# Side-chain swaps in an antibody Fv against a Nocardiaceae DUF3887 protein

The target was a DUF3887 domain-containing protein from Nocardiaceae: MDKTTLPGAEARALDLFDLITTSQFEAAGADFDETMTEKLPTDTLANNWAQAISQVGEYDGAGTPTVRRQGDYTVVDIPLRFEAGELVGRVAFQRDGKITGLFFLNPDFVKQH

The starting Fv was: VH: EVQLQQSGPELVKPGASVKVSCKASGYTFTRALMYWVKQSHGKSLEWIGYIGPKRGKTSYNQKFKGKATLTVDKSSSTAFMHLNSLTSEDSAVYYCARRYWSESGLIDYWGQGTSVTVSS VL: DIVLTQSPASLAVSLGQRATISCKASQSIEAGFLFSLNWYQQKPGQPPKLLIYAASFRASAIPARFSGSGSGTDFTLNIHPVQEEDAATYYCQQWFNLPITFGGGTKLEIK

Predicted complex (target, then binder):
């Protein structure tokens, strides 16, 4: 039984959101797997971030990450604080350490799932 | 109790300017975005823009750039929309609305509206 | 700009029956990080009131007779059973892209 999460996943997820929130979108994508690179090229990631900002305002910092094993993935959830609300940033890592998922979720969605 | 109290009706002449106020109470003014929406008689709603009260950052619908200017006064918890160079096309009801994401979902409140009538 | 087309423009529904209102977007609005389709109710002389956000989530204190569904370009608001206080104009709104846009409205009358 392997319930072990990827070592250092919390710190890597925080670093990823630091890059996104400082508009360093090319660097943010450096550890994306092939599927993520196709889904979220630099300009798409930038546009999706701008859409989030238009709803919640300027970024105001991160809260305490939580980490769990989900199948073959390590999932890190981070509370992200904004001027006009809170979102959950979710990062999914493969066992080899590449990023296979990146989401900005409303808290209602996270509570239901 | 959250309230957005807008200033009263305006009857103005073409070419004039008007400043609509929206006084907020019942929440921390800097923790929500303030949106402005136009509703012309017999027409749907049009988004004008938003302002983030903490730093005064704005985003405008391109249609209203140059027409509308959004500002805030944090000390009075009041948002303002300035409309310049008024024409009959600007006659409408104007709403302020605040929106934020909470743990209980999307929260959305609107002011009562301010009627602006432009007549010669 | 994303255009939202509502249908019908008006409808009359008997008390206790079902009202169904459609909103079609000029392009898919499912690809963003956040929710993108809301429903509002507006009664005469009042500001709009949020009913549904993220296509299907009821806003606080909204009765269960209001429900939303749909995805991509096709969205629906259902009101069942319709009550007298539901007479109003209903608007869909998208926040997938700026500028934020609204549908043209659907007037519901109780016959």
């Amino acid at each position: 039984m392997d319930k072990t999460t990827l070592p250092g996943a919390e710190a890597r997820a925080l670093d990823l959101f630091d890059l996104i929130t400082t508009s360093q979108f090319e660097a943010a994508g450096a550890d994306f797997d092939e599927t993520m690179t196709e889904k979220l090229p630099t300009d798409t990631l930038a546009n999706n971030w701008a859409q989030a900002i238009s709803q919640v305002g300027e970024y105001d910092g991160a809260g305490t990450p939580t980490v769990r094993r989900q199948g073959d993935y390590t999932v890190v959830d981070i509370p992200l604080r904004f001027e006009a609300g809170e979102l959950v940033g979710r990062v999914a890592f493969q066992r080899d350490g590449k990023i296979t998922g990146l989401f900005f979720l409303n808290p209602d969605f996270v509570k239901q799932h | 109790e959250v309230q957005l109290q807008q200033s009263g009706p305006e009857l103005v002449k073409p070419g004039a300017s008007v400043k609509v106020s929206c006084k907020a109470s019942g929440y921390t003014f800097t923790r929500a975005l303030m949106y402005w929406v136009k509703q012309s008689h017999g027409k749907s709603l049009e988004w004008i823009g938003y302002i983030g009260p903490k730093r005064g950052k704005t985003s405008y619908n391109q249609k209203f750039k140059g027409k509308a200017t959004l500002t805030v006064d944090k000390s009075s918890s009041t948002a303002f929309m300035h409309l310049n160079s008024l024409t009959s096309e600007d006659s409408a009801v104007y709403y302020c609305a605040r929106r934020y994401w909470s743990e209980s979902g999307l929260i959305d409140y609107w002011g009562q509206g301010t009627s602006v009538t432009v007549s010669s | 700009d994303i255009v939202l087309t509502q249908s019908p423009a008006s409808l009359a529904v008997s008390l206790g029956q079902r009202a169904t209102i459609s909103c079609k977007a000029s392009q898919s609005i499912e690809a963003g990080f956040l929710f993108s389709l809301n429903w509002y109710q507006q009664k005469p002389g009042q500001p709009p009131k949020l009913l549904i956000y993220a296509a299907s989530f009821r806003a606080s204190a909204i009765p269960a007779r209001f429900s939303g569904s749909g995805s991509g370009t096709d969205f629906t608001l259902n009101i069942h059973p319709v009550q007298e206080e539901d007479a109003a104009t209903y608007y869909c709104q998208q926040w997938f892209n700026l500028p934020i846009t609204f549908g043209g409205g659907t007037k519901l009358e109780i016959k």

The site included a helical face (L45, N48, Q51, A52 and S54 to V56), the adjoining G57 to D60, a loop and strand from E83 to L87, and a stretch from L102 to K111. Target residues have no prefix here, while H: and L: mark the heavy and light chains, each numbered sequentially. All structures and binding outcomes below are predictions, with no affinity measurements behind them.

## H:A32G

This swap in CDR-H1 was predicted to stabilize the complex. The alanine had only grazed E83 and A84, whereas glycine formed a backbone-to-backbone hydrogen bond with E83. Removing the methyl group probably let the main chain approach more closely or adopt a better shape.

Elsewhere, H:Y50 gained a hydrogen bond to the S54 backbone and L:F96 settled against Q51, while L:W95 lost its contacts with S54. This design became the running best.

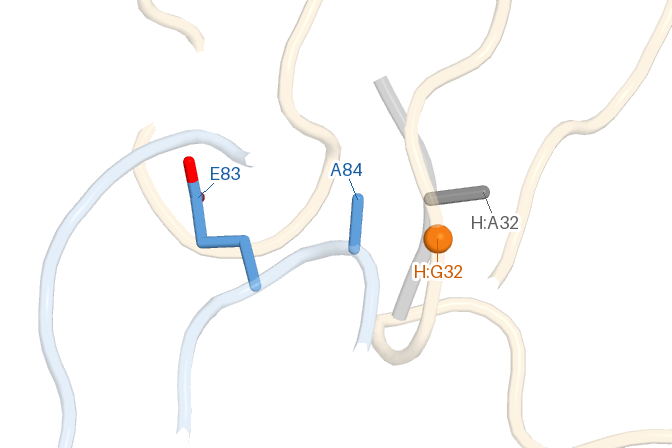
H:A32G beside E83 and A84, with the old side chain in gray, the new residue in orange and target residues in blue. Dashes in these pictures mark polar contacts in a single prediction; some don't hold up in repeat predictions, and the text doesn't count them.

## H:G32L

Leucine at the same position was far inferior by the score. The design could not be placed reliably on the target, so there were no new contacts to interpret. A bulky side chain plausibly obstructed the backbone approach to E83, which would also fit alanine trailing glycine. H:G32 stayed.

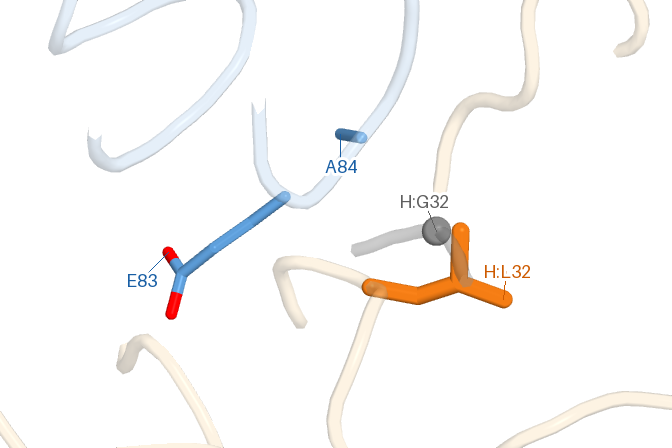
H:G32L, shown with E83 and A84.

## L:L34P

Proline in CDR-L1 left predicted binding about the same. The leucine had rested against A52, Q55 and L87, and proline met N106 instead. L:F35 picked up V56 while L:F33 lost F104, so gains and losses in packing may have cancelled. The swap was not kept.

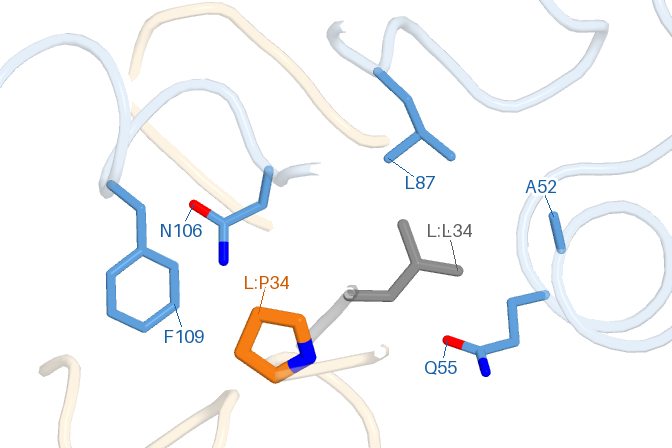
L:L34P among A52, Q55, L87, N106 and F109.

## H:G105P

This CDR-H3 design was level with the running best and was set aside. Glycine had only brushed D108, and proline made no lasting target contact, although neighboring H:S104 gained a hydrogen bond to D108. A close approach between the negative charges of H:E103 and E86 also disappeared. Both changes look favorable, so the contacts do not explain the tie.

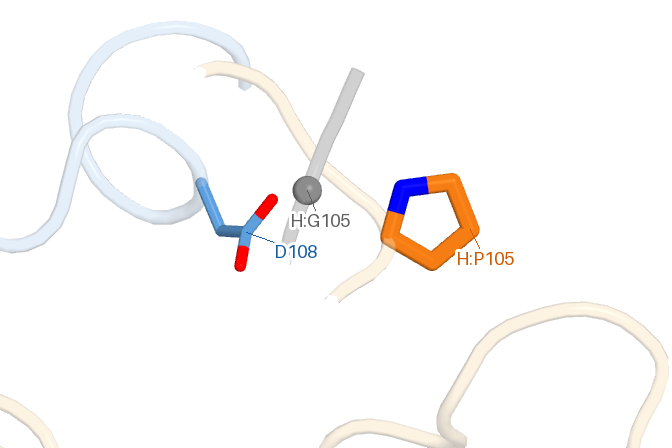
H:G105P, shown with D108.

## H:W101F

Shrinking this CDR-H3 aromatic was predicted neither to boost nor to diminish binding. Phenylalanine preserved the backbone hydrogen bonds to A84 and E86 and the contact with N106. It also reached P107, and L:F35 gained V56. The position seemed to work largely through its main chain, which either ring could support. Tryptophan was retained.

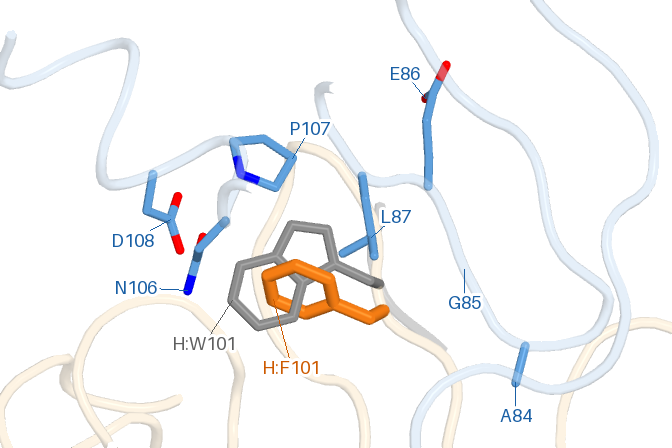
H:W101F with A84 to L87 and N106 to D108.

## H:Y100N

Asparagine at the preceding CDR-H3 position made no real difference by the score. Tyrosine had lain against A84 and G85, while asparagine kept A84 and hydrogen-bonded to the G85 backbone. H:E103 again lost its close approach to E86. A polar bond may have made up for the missing ring, but the running best kept its tyrosine.

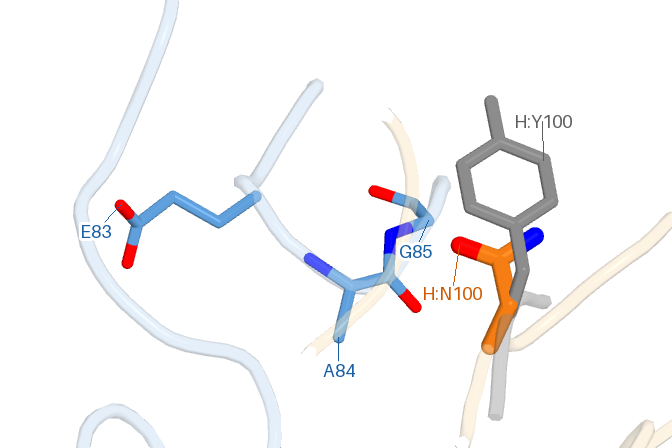
H:Y100N next to E83, A84 and G85.

## H:K54R

Predicted stability hardly moved with this conservative CDR-H2 swap. Lysine and arginine each formed a salt bridge with D60, suggesting that either positive group could serve. Elsewhere, L:L34 lost its contact with L87 at no evident cost. Lysine stayed.

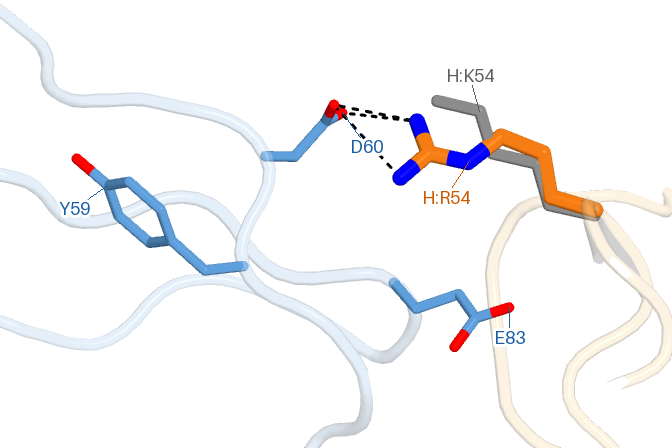
H:K54R with Y59, D60 and E83.

## H:L33V

Valine in CDR-H1 was predicted to destabilize the complex and was rejected. Locally it looked no poorer, since leucine had touched A84 and valine touched both V56 and A84. However, the H:Y50 bond to the S54 backbone and the L:F96 contact with Q51, both gained with H:A32G, were lost. A beta-branched residue beside H:G32 may have shifted how the Fv sat on the helix.

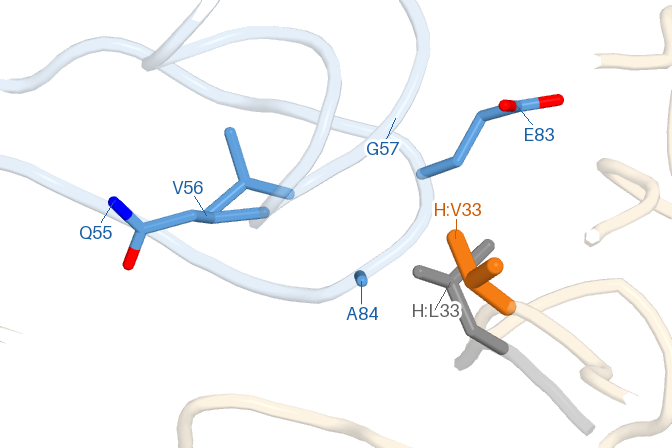
H:L33V with Q55, V56, G57, E83 and A84.

## L:L34Q

Glutamine in CDR-L1 scored about as well as leucine and was not carried forward. It gave up the packing against A52, Q55 and L87 for a hydrogen bond to the N106 backbone. Like proline, it may have been tolerated because it found another partner.

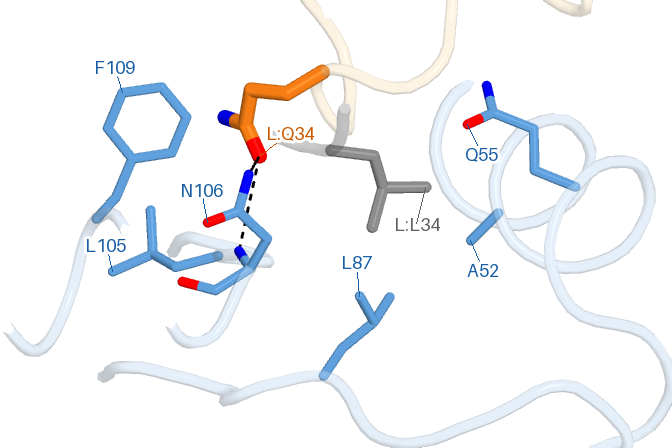
L:L34Q with A52, Q55, L87, L105, N106 and F109.

## L:W95T

Replacing this CDR-L3 tryptophan with threonine had little effect on predicted binding. Tryptophan had leaned on Q55, and threonine held that contact while adding side-chain and backbone hydrogen bonds to it. The H:E103 approach to E86 was relieved too. Against that, H:Y50 lost its bond to S54 and L:F57 lost Q112, perhaps evening the balance. The running best was unchanged.

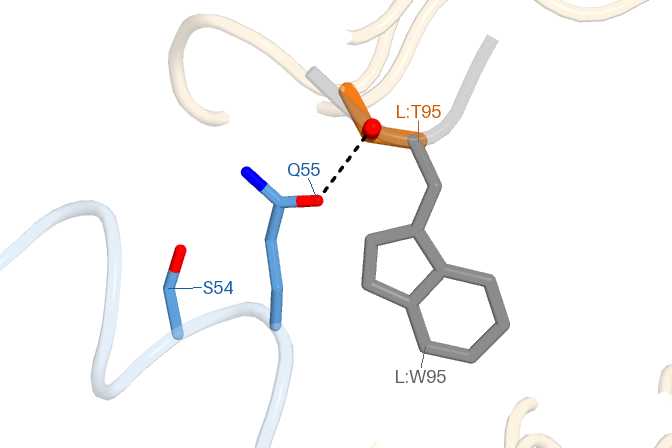
L:W95T beside S54 and Q55.

## H:G52F

Phenylalanine in CDR-H2 was predicted to boost binding. Glycine had scarcely reached E83, but the ring lay against V56, G57, E83 and A84. It probably filled vacant space between the end of the helix and the neighboring loop, burying nonpolar surface.

H:R55 also gained contact with E83, and H:Y100 both touched and hydrogen-bonded to E86. The light chain gave up the L:Y53 bond to D108 and the L:F57 contacts with D108 and Q112. The running best was now H:A32G/H:G52F.

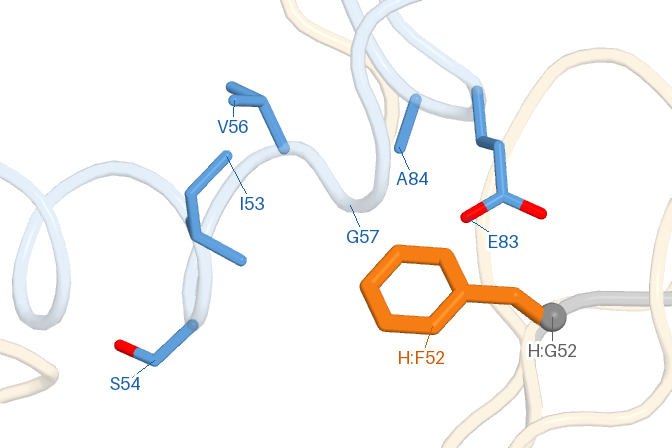
H:G52F with I53, S54, V56, G57, E83 and A84.

## L:L34S

On this new background, serine was predicted to diminish binding. Leucine had been packing against A52, Q55 and L87 while its backbone hydrogen-bonded to Q51 and Q55. Serine held no steady contact. H:Y100 also lost E86 and H:E103 lost P107, which new contacts from L:F33 to A52, L:Y53 to D108 and L:F57 to Q112 apparently did not offset.

Serine may have been too small to pack here and, unlike proline and glutamine, found no substitute partner, though those two were tested without H:F52. Leucine stayed.

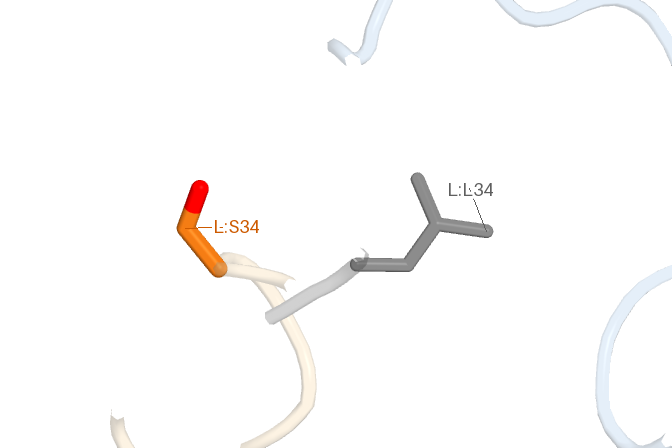
L:L34S, with the old binder superimposed on the new pose.

## H:G32L alongside H:F52

Repeated in the presence of H:F52, this swap was predicted to destabilize the complex severely and was dropped. Glycine had still been bonded to the E83 backbone, and leucine again yielded no trustworthy binding geometry. The added CDR-H2 packing evidently could not compensate for bulk at this position.

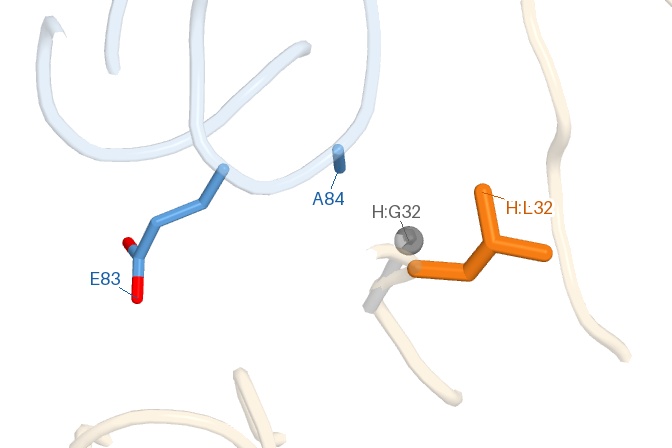
H:G32L, drawn with E83 and A84.

## L:L34I

Isoleucine was neither superior nor inferior by the score. It kept leucine's packing against A52, Q55 and L87 and the backbone bond to Q55, and it added V56 but lacked the bond to Q51. A hydrophobic residue of the same size appeared to do the same job, and leucine was retained.

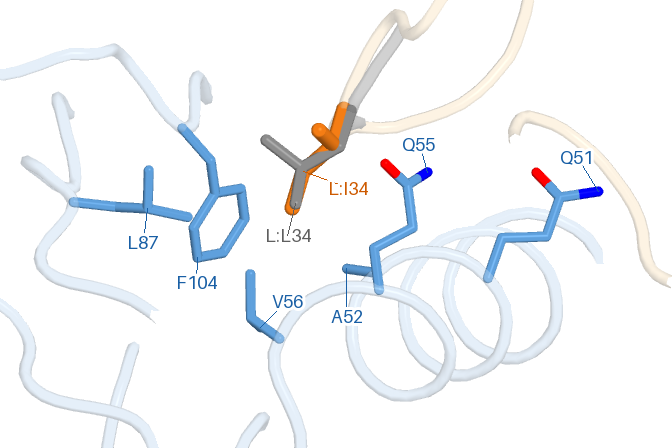
L:L34I among Q51, A52, Q55, V56, L87 and F104.

## The resulting design: H:A32G/H:G52F

The best design overall carried these two heavy-chain swaps and was far superior to the start by the score, with moderate confidence in its modelled interface.

Its sequence was: VH: EVQLQQSGPELVKPGASVKVSCKASGYTFTRGLMYWVKQSHGKSLEWIGYIFPKRGKTSYNQKFKGKATLTVDKSSSTAFMHLNSLTSEDSAVYYCARRYWSESGLIDYWGQGTSVTVSS VL: DIVLTQSPASLAVSLGQRATISCKASQSIEAGFLFSLNWYQQKPGQPPKLLIYAASFRASAIPARFSGSGSGTDFTLNIHPVQEEDAATYYCQQWFNLPITFGGGTKLEIK

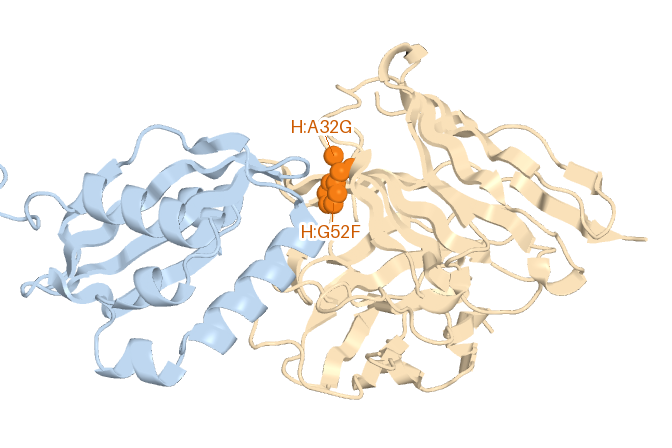
The whole final complex, with the target in pale blue, the binder in pale orange and side chains that differ from the start as orange spheres.

## What this target wants from a binder

The predictions favored close backbone pairing with the E83 to E86 segment, through glycine at H:32 and a residue at H:101 that could be tryptophan or phenylalanine. They also favored phenylalanine over glycine at H:52, covering V56, G57, E83 and A84. In the final model, positive side chains met the surrounding acids: H:R31 paired with E86, H:K54 with D60, and H:R55 with E58, D60 and E83. Of those, only H:54 was varied, and arginine did as well as lysine.

Along the helix, the modelled interface used L:F33, never swapped, against a largely hydrophobic patch including L40, L45, W49, L102 and F104. Leucine or isoleucine at L:34 covered A52, Q55 and L87, while H:Y50 and L:W95 engaged S54 and Q55. Smaller polar residues that made hydrogen bonds were tolerated at L:95 and H:100 before H:F52 was added, but brought no predicted gain.

The predictions argued against bulk at H:32 above all, and also against valine at H:33 and serine at L:34.